The target is the Nitrosopumilus output domain-containing protein from Ignicoccus.

Target sequence: MPKYPDFLRQVFNVVIAEHQNEIGSRLASDLRRMVWTAESKFKFNSFEVEDPREGLKKYFETEFAEVLKLLKPYKNVVEDLIEKVEEYYGKELAEILREKYKKIVSKEN

Starting antibody Fv, with VH and VL each numbered sequentially: VH: EVQLQQSGAELVKPGASVKLSCTASGFTFTDYAIHWVKQRPEQGLEWIGRIIPTSGKTRYDPKFQGKATITADTSSNSAYLQVSSLTSEDTAVYYCARNAYFSIGLGYWGQGTSVTVSS VL: DIQMTQTTSSLSASLGDRVTISCRASQDILENLNWYQQKPDGTVKLLIYYASFLQSGVPSRFSGSGSGTDYSLTISNLEQEDVATYFCQQSLLRPWTFGGGTKLEIK

Here is the predicted structure of the unmutated complex.
């Protein structure tokens, strides 16, 4: 069975690599570090979750929100992430992520 | 239990098209992308592209854009690869594959379909 | 495209040996490296994903390591069933690309 760090970090690193020229090396590095931190916090709080699919739903709704906030101005990066999540983990998980991002964008300062 | 059953070997003439099938069982077809990989007799593996079955979204290696067309039919749990304008360069074994559970790696492969293009 | 190089095209070893197969990427792939086994009959299996994680059902004598551009697959205690061709593959940037393969034989 894949571990939570595998699917949380792997897909995001692919997306960051595809967009690194656009977002710059400093933000790319910060985002990778934030994903690592979010995964560690989530894994600590949710290590008893048996179904990785349910774990990822909870992660998108909680600890990953801080990463999404940094991506607020980068809609094309988030759309690519959603496509990758749909590709590897299914449409339901992708829609949860899309809805979370919509809520973040709509909560302007 | 996860299985990808591919269609049988094809012997085809240059200039024709061929459509290969890949039928899934043992998993929820709509939860995974289906990839196609080409292996020529000199043993090179080339990723052709993939389809996301629910949305129909495809991505291709640019070398196969216009040459290969990937489709899926969720009612039959099947993906298809059409290769057009066949030449000797298209003689190969074609594999379909699905990602491993929550991984980018191609965890499950079909048995391969041999396509021979000869005049 | 990211080029994947396996400089050793074939390798002979004895039963029980420890074998290491190398793979080099043309740029940093951030551990997005998978290893596949293709048996002589054409059957393909995923062995290792994300550089070092063992796929379910794969014997623990297989292991992967590496970072940046340099990666390796290690088979400890070589068995007859390990006769196969081994391919590395990067999954960081599309199009995904494979190494040329390393054929392992038992002498």
């Amino acid at each position: 069975m894949p571990k939570y760090p595998d699917f949380l970090r792997q897909v995001f690193n692919v997306v960051i690599a595809e967009h690194q020229n656009e977002i710059g090396s400093r933000l790319a590095s910060d985002l990778r570090r934030m994903v690592w931190t979010a995964e560690s916090k989530f894994k600590f709080n949710s290590f008893e979750v048996e179904d990785p699919r349910e774990g990822l739903k909870k992660y998108f709704e909680t600890e990953f929100a801080e990463v999404l906030k940094l991506l607020k101005p980068y809609k094309n990066v988030v759309e690519d992430l959603i496509e990758k999540v749909e590709e590897y983990y299914g449409k339901e998980l992708a829609e949860i992520l899309r809805e979370k991002y919509k809520k973040i964008v709509s909560k302007e300062n | 239990e996860v299985q990808l059953q591919q269609s049988g070997a094809e012997l085809v003439k240059p200039g024709a098209s061929v459509k290969l099938s890949c039928t899934a069982s043992g998993f929820t077809f709509t939860d995974y992308a289906i990839h196609w990989v080409k292996q020529r007799p000199e043993q090179g593996l080339e990723w052709i592209g993939r389809i996301i079955p629910t949305s129909g979204k495809t991505r291709y290696d640019p070398k196969f854009q216009g040459k290969a067309t990937i489709t899926a039919d969720t009612s039959s749990n099947s993906a298809y690869l059409q290769v057009s304008s066949l030449t000797s360069e298209d003689t190969a074994v074609y594999y379909c594959a699905r990602n491993a559970y929550f991984s980018i790696g191609l965890g499950y492969w079909g048995q391969g379909t041999s396509v021979t293009v000869s005049s | 495209d990211i080029q994947m190089t396996q400089t050793t095209s074939s390798l002979s070893a004895s039963l029980g040996d420890r074998v290491t197969i190398s793979c080099r990427a043309s740029q940093d792939i951030l551990e997005n490296l998978n290893w596949y086994q293709q048996k002589p009959d054409g059957t393909v299996k995923l062995l290792i994903y994300y550089a070092s994680f063992l796929q379910s059902g794969v014997p623990s004598r297989f292991s992967g390591s590496g970072s940046g551009t340099d990666y390796s697959l290690t088979i400890s205690n070589l068995e007859q069933e390990d006769v196969a061709t081994y391919f590395c593959q990067q999954s960081l940037l599309r199009p995904w690309t494979f190494g040329g393969g390393t054929k392992l034989e038992i002498k």

All structures here were modeled, so every effect on binding is a prediction rather than a measurement.

## Mutant 1: VH Y101D and VL L92P

VH Tyr101 in CDR-H3 lay against target Met1 and Pro52, and VL Leu92 in CDR-L3 against target Val14 and Ala17. There was reason to expect that Y101D with L92P made binding weaker than in the starting design, which remained the running best. VH Asp101 found no lasting partner, while VL Pro92 touched target Val14, Lys84 and Tyr88. VH Asp31 and Ala33 also lost polar bonds to the target. Either mutation could have been responsible.

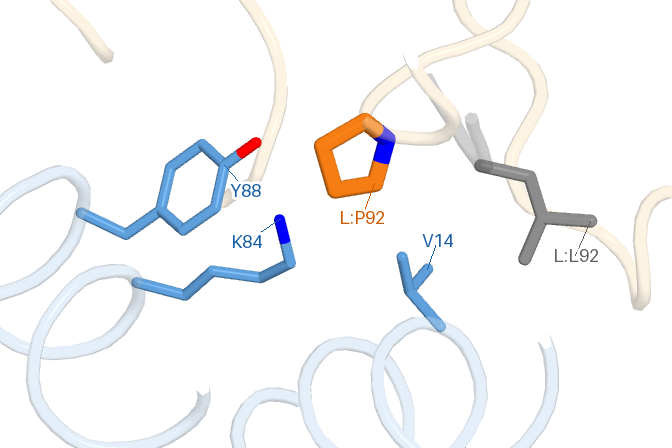
VL L92P near target Val14, Lys84 and Tyr88, with the old binder overlaid on the new pose, the old side chain gray, the new one orange and target residues blue. Throughout, dashed lines are the polar contacts of just the one model drawn; only those that persist from model to model count as bonds in the text.

## Mutant 2: VH I104R

VH Ile104 in CDR-H3 packed against target Gln10, Val11 and Tyr88. In comparison to the running best, the binder carrying I104R showed a predicted gain in affinity, and the mutation was kept. VH Arg104 touched target Gln10, Val14 and Tyr88 and hydrogen-bonded to the Gln10 backbone. Arginine probably suited this helical surface by combining a nonpolar stem with a polar tip. VL Arg94 also gained a salt bridge to target Asp80, although VH Asp31 lost one to target Arg53.

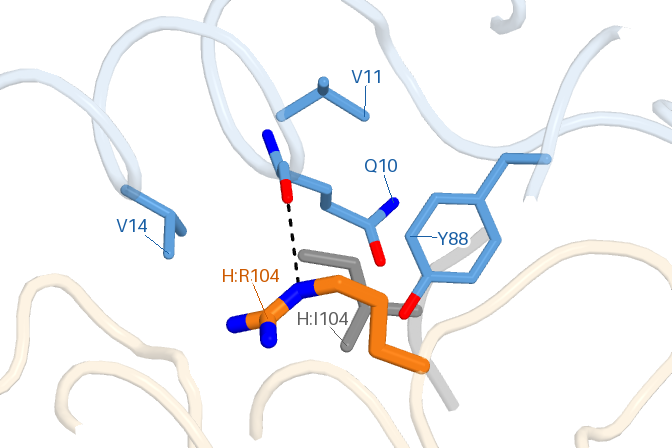
VH I104R with target Gln10, Val11, Val14 and Tyr88.

## Mutant 3: VH A33S and N99G

VH Ala33 in CDR-H1 rested on target Glu87, while VH Asn99 in CDR-H3 grazed target Glu87 and Tyr88. On this prediction, A33S with N99G would make binding much weaker, and both were dropped. Neither new residue held a contact. Losing a snug methyl contact or loosening CDR-H3 with glycine could each explain the decline.

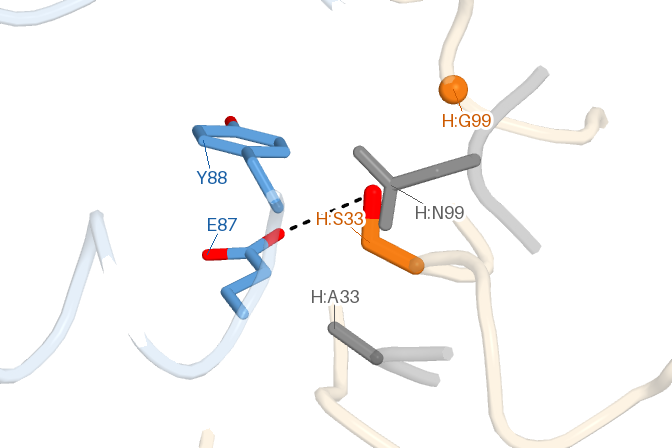
VH A33S and N99G with target Glu87 and Tyr88.

## Mutant 4: VL Y50F and R94G

VL Tyr50 in CDR-L2 leaned on target Arg9 and Gln10. VL Arg94 in CDR-L3 formed salt bridges with target Glu18 and Asp80, close to the like-charged Lys84. The binder bearing Y50F and R94G was predicted to stick less well than the running best and was set aside. VL Phe50 preserved the packing, but VL Gly94 had no persistent contact. The lost salt bridges were the likelier cause, even though VH Arg59 picked up target Asp80.

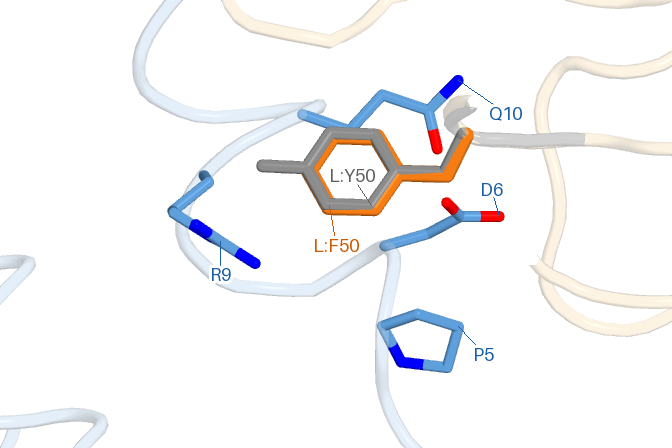
VL Y50F near target Pro5, Asp6, Arg9 and Gln10, with the old binder overlaid on the new pose.

## Mutant 5: VH I52V and S103T

VH Ile52 in CDR-H2 sat against target Glu83 and Glu87, and VH Ser103 in CDR-H3 brushed target Pro5, Gln10 and Tyr88. The complex with the I52V/S103T variant was predicted to hold together far less tightly than the running best, so neither was kept. The mutant could not be placed reliably on the target, leaving no contacts to explain why two such conservative mutations fared so poorly.

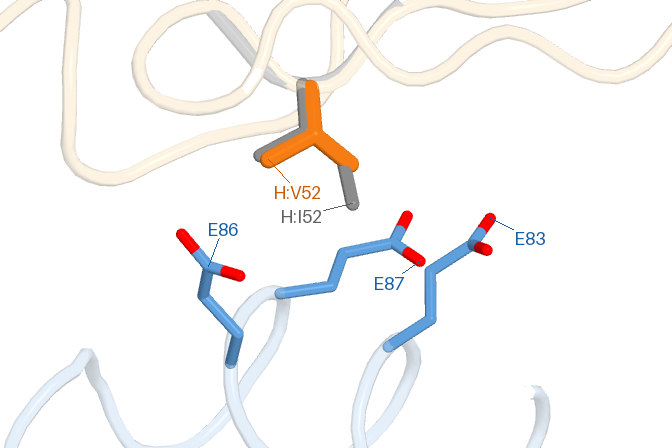
VH I52V near target Glu83, Glu86 and Glu87, with the variant overlaid on the earlier design's pose.

## Mutant 6: VH T54S and Y101R

VH Thr54 in CDR-H2 hydrogen-bonded to target Glu86, while VH Tyr101 now only skimmed target Lys3, Tyr4 and Pro5. Next to the running best, the T54S/Y101R variant was predicted to bind better, and both mutations were carried forward. VH Ser54 kept the bond to target Glu86, and VH Ser55 added another. VH Arg101 formed a salt bridge with Asp51 in a target loop, despite the nearby target Arg53. Either the paired hydroxyls or the new charge pair may have helped.

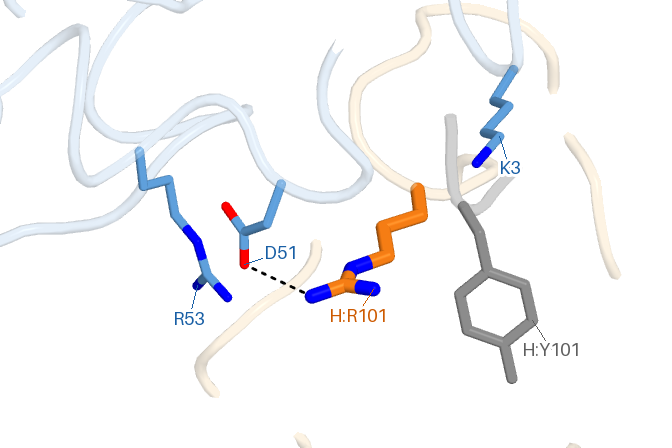
VH Y101R with target Lys3, Asp51 and Arg53.

## Mutant 7: VH H35R and R59K

VH His35 in CDR-H1 made slight contact with target Glu87, and VH Arg59 in CDR-H2 formed a salt bridge with target Glu83. There was reason to expect that H35R with R59K made binding far weaker, and the pair was discarded. Yet VH Arg35 gained a salt bridge to target Glu87, and VH Lys59 kept the one to Glu83, though near the like-charged target Lys84. These contacts hardly explained so large a loss; arginine may have crowded the normally enclosed position 35.

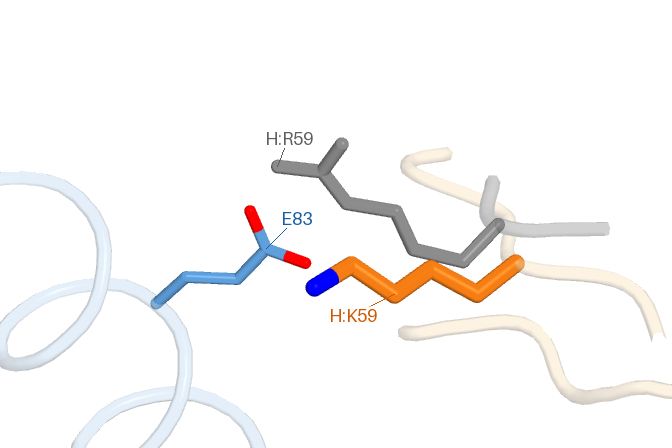
VH R59K with target Glu83.

## Mutant 8: VH K57F and VL L30M

VH Lys57 in CDR-H2 lay on target Glu83 and paired with target Glu86, close to the positive target Arg98. VL Leu30 in CDR-L1 had no regular partner. In comparison to the running best, the binder carrying K57F and L30M showed essentially no change in predicted affinity, and neither was adopted. VH Phe57 still packed against target Glu83, and VL Met30 just reached target Asn13 and Ala17. Removing an attraction and a repulsion together may have evened out.

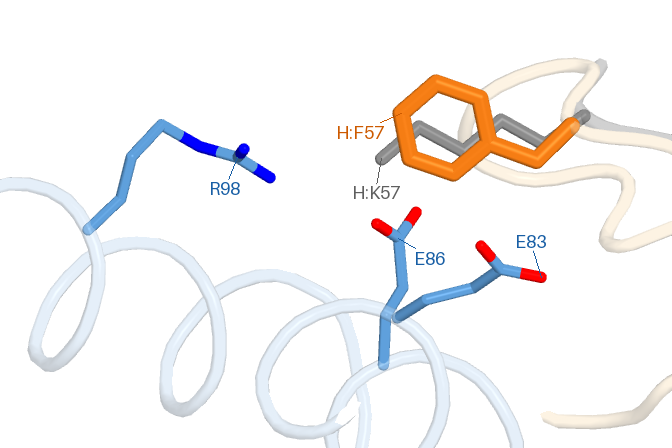
VH K57F with target Glu83, Glu86 and Arg98.

## Mutant 9: VH D31Y and VL L93Y

VH Asp31 in CDR-H1 grazed target Glu87, and VL Leu93 in CDR-L3 rested against target Glu18. On this prediction, D31Y with L93Y would weaken binding, so the running best stood. Both tyrosines merely repeated the old contacts, while VH Ser55 lost its hydrogen bond to target Glu86. The extra bulk apparently added nothing and may have shifted the fit.

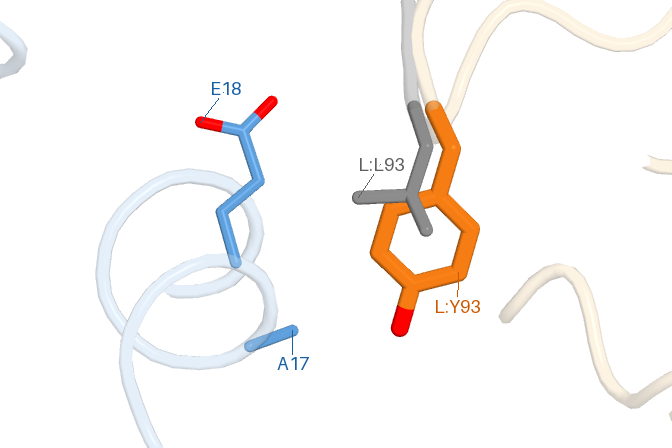
VL L93Y with target Ala17 and Glu18.

## Mutant 10: VH S55G

VH Ser55 in CDR-H2 donated a hydrogen bond to target Glu86. The binder bearing S55G was predicted to stick far less well than the running best, and serine stayed. VH Gly55 scarcely reached the glutamate. As the only mutation here, it suggested that the small hydroxyl side chain mattered, through its bond or by steadying the loop.

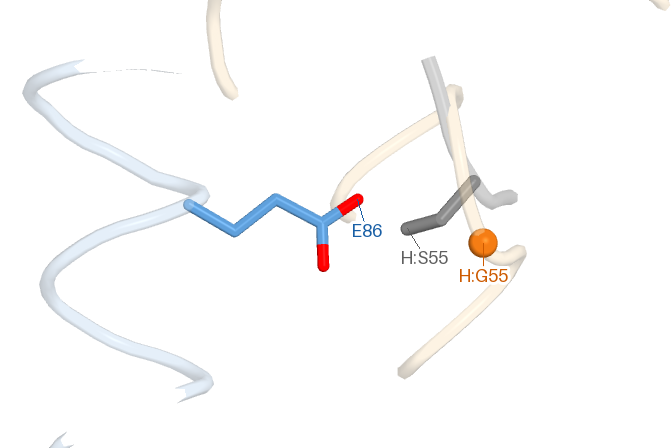
VH S55G with target Glu86.

## Mutant 11: VH S55Y and R101K

VH Ser55 bonded to target Glu86, and VH Arg101 paired with target Asp51 beside Arg53. The complex with the S55Y/R101K variant was predicted to be much looser than the running best, and both mutations were dropped. No dependable binding pose emerged. Tyrosine may have been too large for serine's place, but its effect could not be separated from the lysine's.

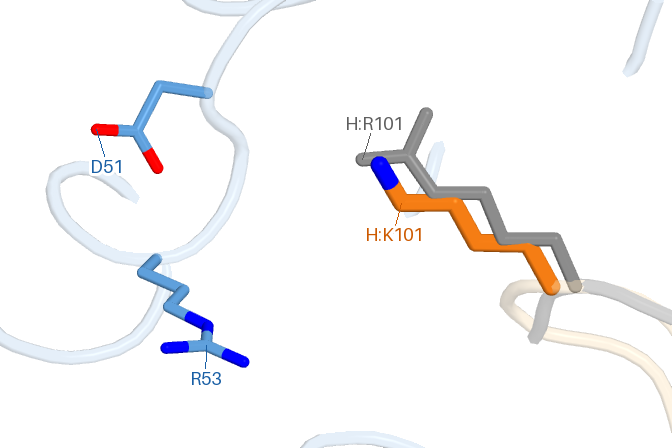
VH R101K with target Asp51 and Arg53.

## Mutant 12: VH R104T and VL L30E

VH Arg104 hydrogen-bonded to target Gln10 and packed against Gln10, Val14 and Tyr88, while VL Leu30 remained unengaged. Next to the running best, the R104T/L30E variant was expected to bind better, and both mutations were retained. VH Thr104 touched target Phe7, and VL Glu30 formed a salt bridge with target Arg32. VL Asn32 now bonded to target Gln10, and VH Arg101 paired with target Glu50. The new charge pairs plausibly helped, and with Gln10 bonded elsewhere, arginine at 104 may have become dispensable. Neither mutation was tested alone.

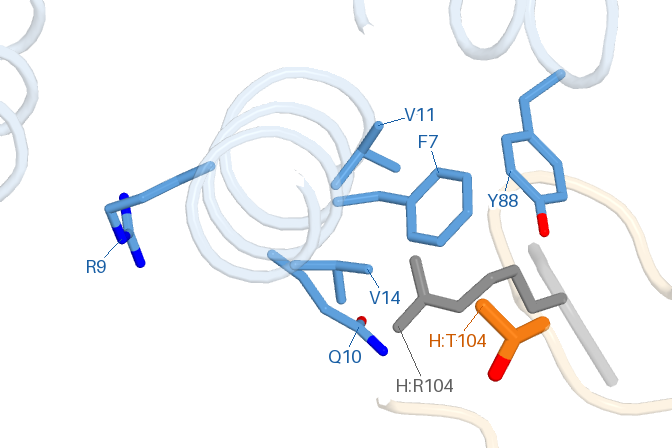
VH R104T with target Phe7, Gln10, Val14 and Tyr88.

## Mutant 13: VH N99Y

VH Asn99 made only glancing contact with target Tyr88. There was reason to expect that N99Y made binding weaker, and it was not kept. VH Tyr99 nevertheless packed against target Tyr88 and hydrogen-bonded to the backbone of target Glu87, so the contacts did not explain the loss. Given the earlier glycine mutant, asparagine may have been supporting the shape of CDR-H3.

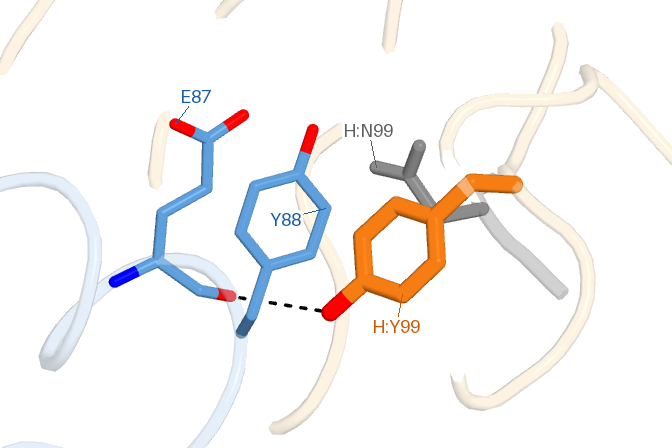
VH N99Y with target Glu87 and Tyr88.

## Mutant 14: VH R101N

VH Arg101 held target Glu50 through a salt bridge and a hydrogen bond to its backbone. On this prediction, R101N would make binding weaker, so arginine remained. VH Asn101 instead touched target Pro2 and Lys3, bonding to the Pro2 backbone, and VH Phe102 lost contact with target Tyr4. The acidic loop seemed to favor arginine's reach and charge, consistent with the earlier aspartate mutant, though the lysine mutant hinted that charge alone might not suffice.

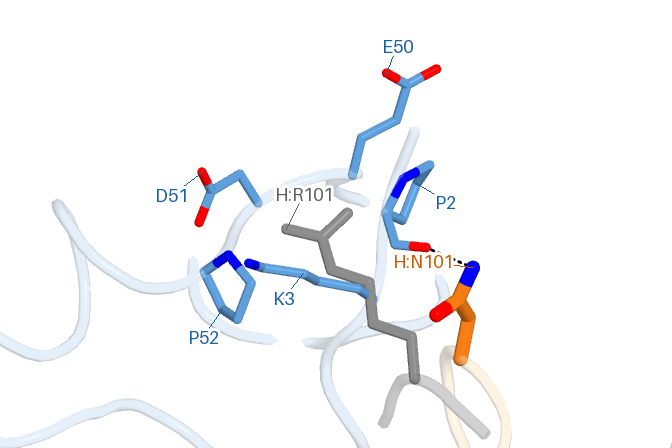
VH R101N with target Pro2, Lys3, Glu50, Asp51 and Pro52.

## Mutant 15: VH S55K and VL L92Y

VH Ser55 still bonded to target Glu86, and VL Leu92 covered target Val14 and Ala17. The binder bearing S55K and L92Y was predicted to stick far less well than the running best and was set aside. VL Tyr92 kept leucine's partners, and VH Lys55 formed salt bridges with target Glu86 and Glu95, though near target Arg98. Meanwhile, VH Arg101 lost target Glu50 and approached the like-charged Arg53. Either larger side chain may have displaced the binder.

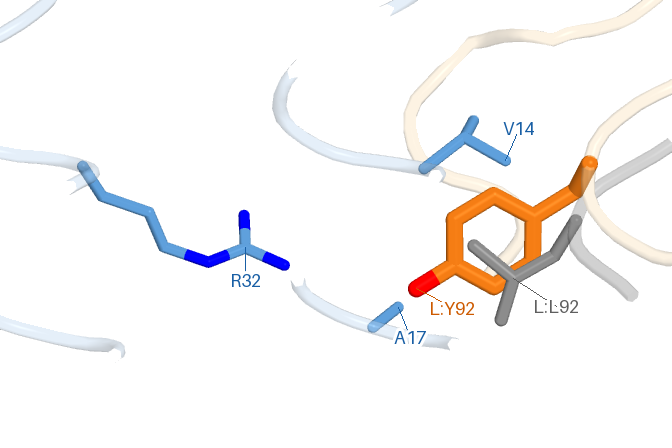
VL L92Y with target Val14, Ala17 and Arg32.

## What the predictions favor

Mutant 12 was the overall best, carrying VH T54S, Y101R and I104T with VL L30E. Its interface was modeled with confidence, and it was predicted to bind far better than the starting design.

Final design: VH: EVQLQQSGAELVKPGASVKLSCTASGFTFTDYAIHWVKQRPEQGLEWIGRIIPSSGKTRYDPKFQGKATITADTSSNSAYLQVSSLTSEDTAVYYCARNARFSTGLGYWGQGTSVTVSS VL: DIQMTQTTSSLSASLGDRVTISCRASQDIEENLNWYQQKPDGTVKLLIYYASFLQSGVPSRFSGSGSGTDYSLTISNLEQEDVATYFCQQSLLRPWTFGGGTKLEIK

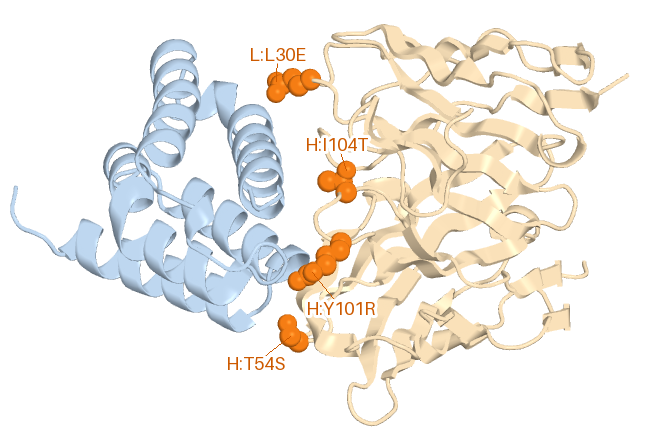
The whole final complex, with the target pale blue, the binder pale orange and side chains that differ from the start as orange spheres.

The predictions favored a binder that met the target's acidic helix with arginines and small hydroxyls. VH Arg50 paired with target Glu83 and Glu87, VH Arg59 with Glu83, and VL Arg94 with Asp80, while VH Ser54 and Ser55 bonded to Glu86. Farther out, they favored VH Arg101 against target Glu50 and an acid at VL 30 against target Arg32. Single mutations gave the clearest support to VH Ser55, Asn99 and Arg101.

Nonpolar contacts completed the interface. VH Phe102, never mutated, lay against target Tyr4, Phe7, Pro52 and Tyr89, VL Leu92 covered target Val14 and Ala17, and VH Ala33 and Ile52 rested on target Glu87. VH 104 accommodated arginine or, alongside VL Glu30, threonine, whereas VH 57 appeared not to need its charge.

The predictions argued against replacing VH Ser55, Asn99 or Arg101 and, less directly, against glycine at VL 94, arginine at VH 35 and tyrosine at VL 92 or 93. Added salt bridges or aromatic contacts were not enough by themselves, and the favored designs kept small side chains beside target Glu86 while placing complementary charges around the rim.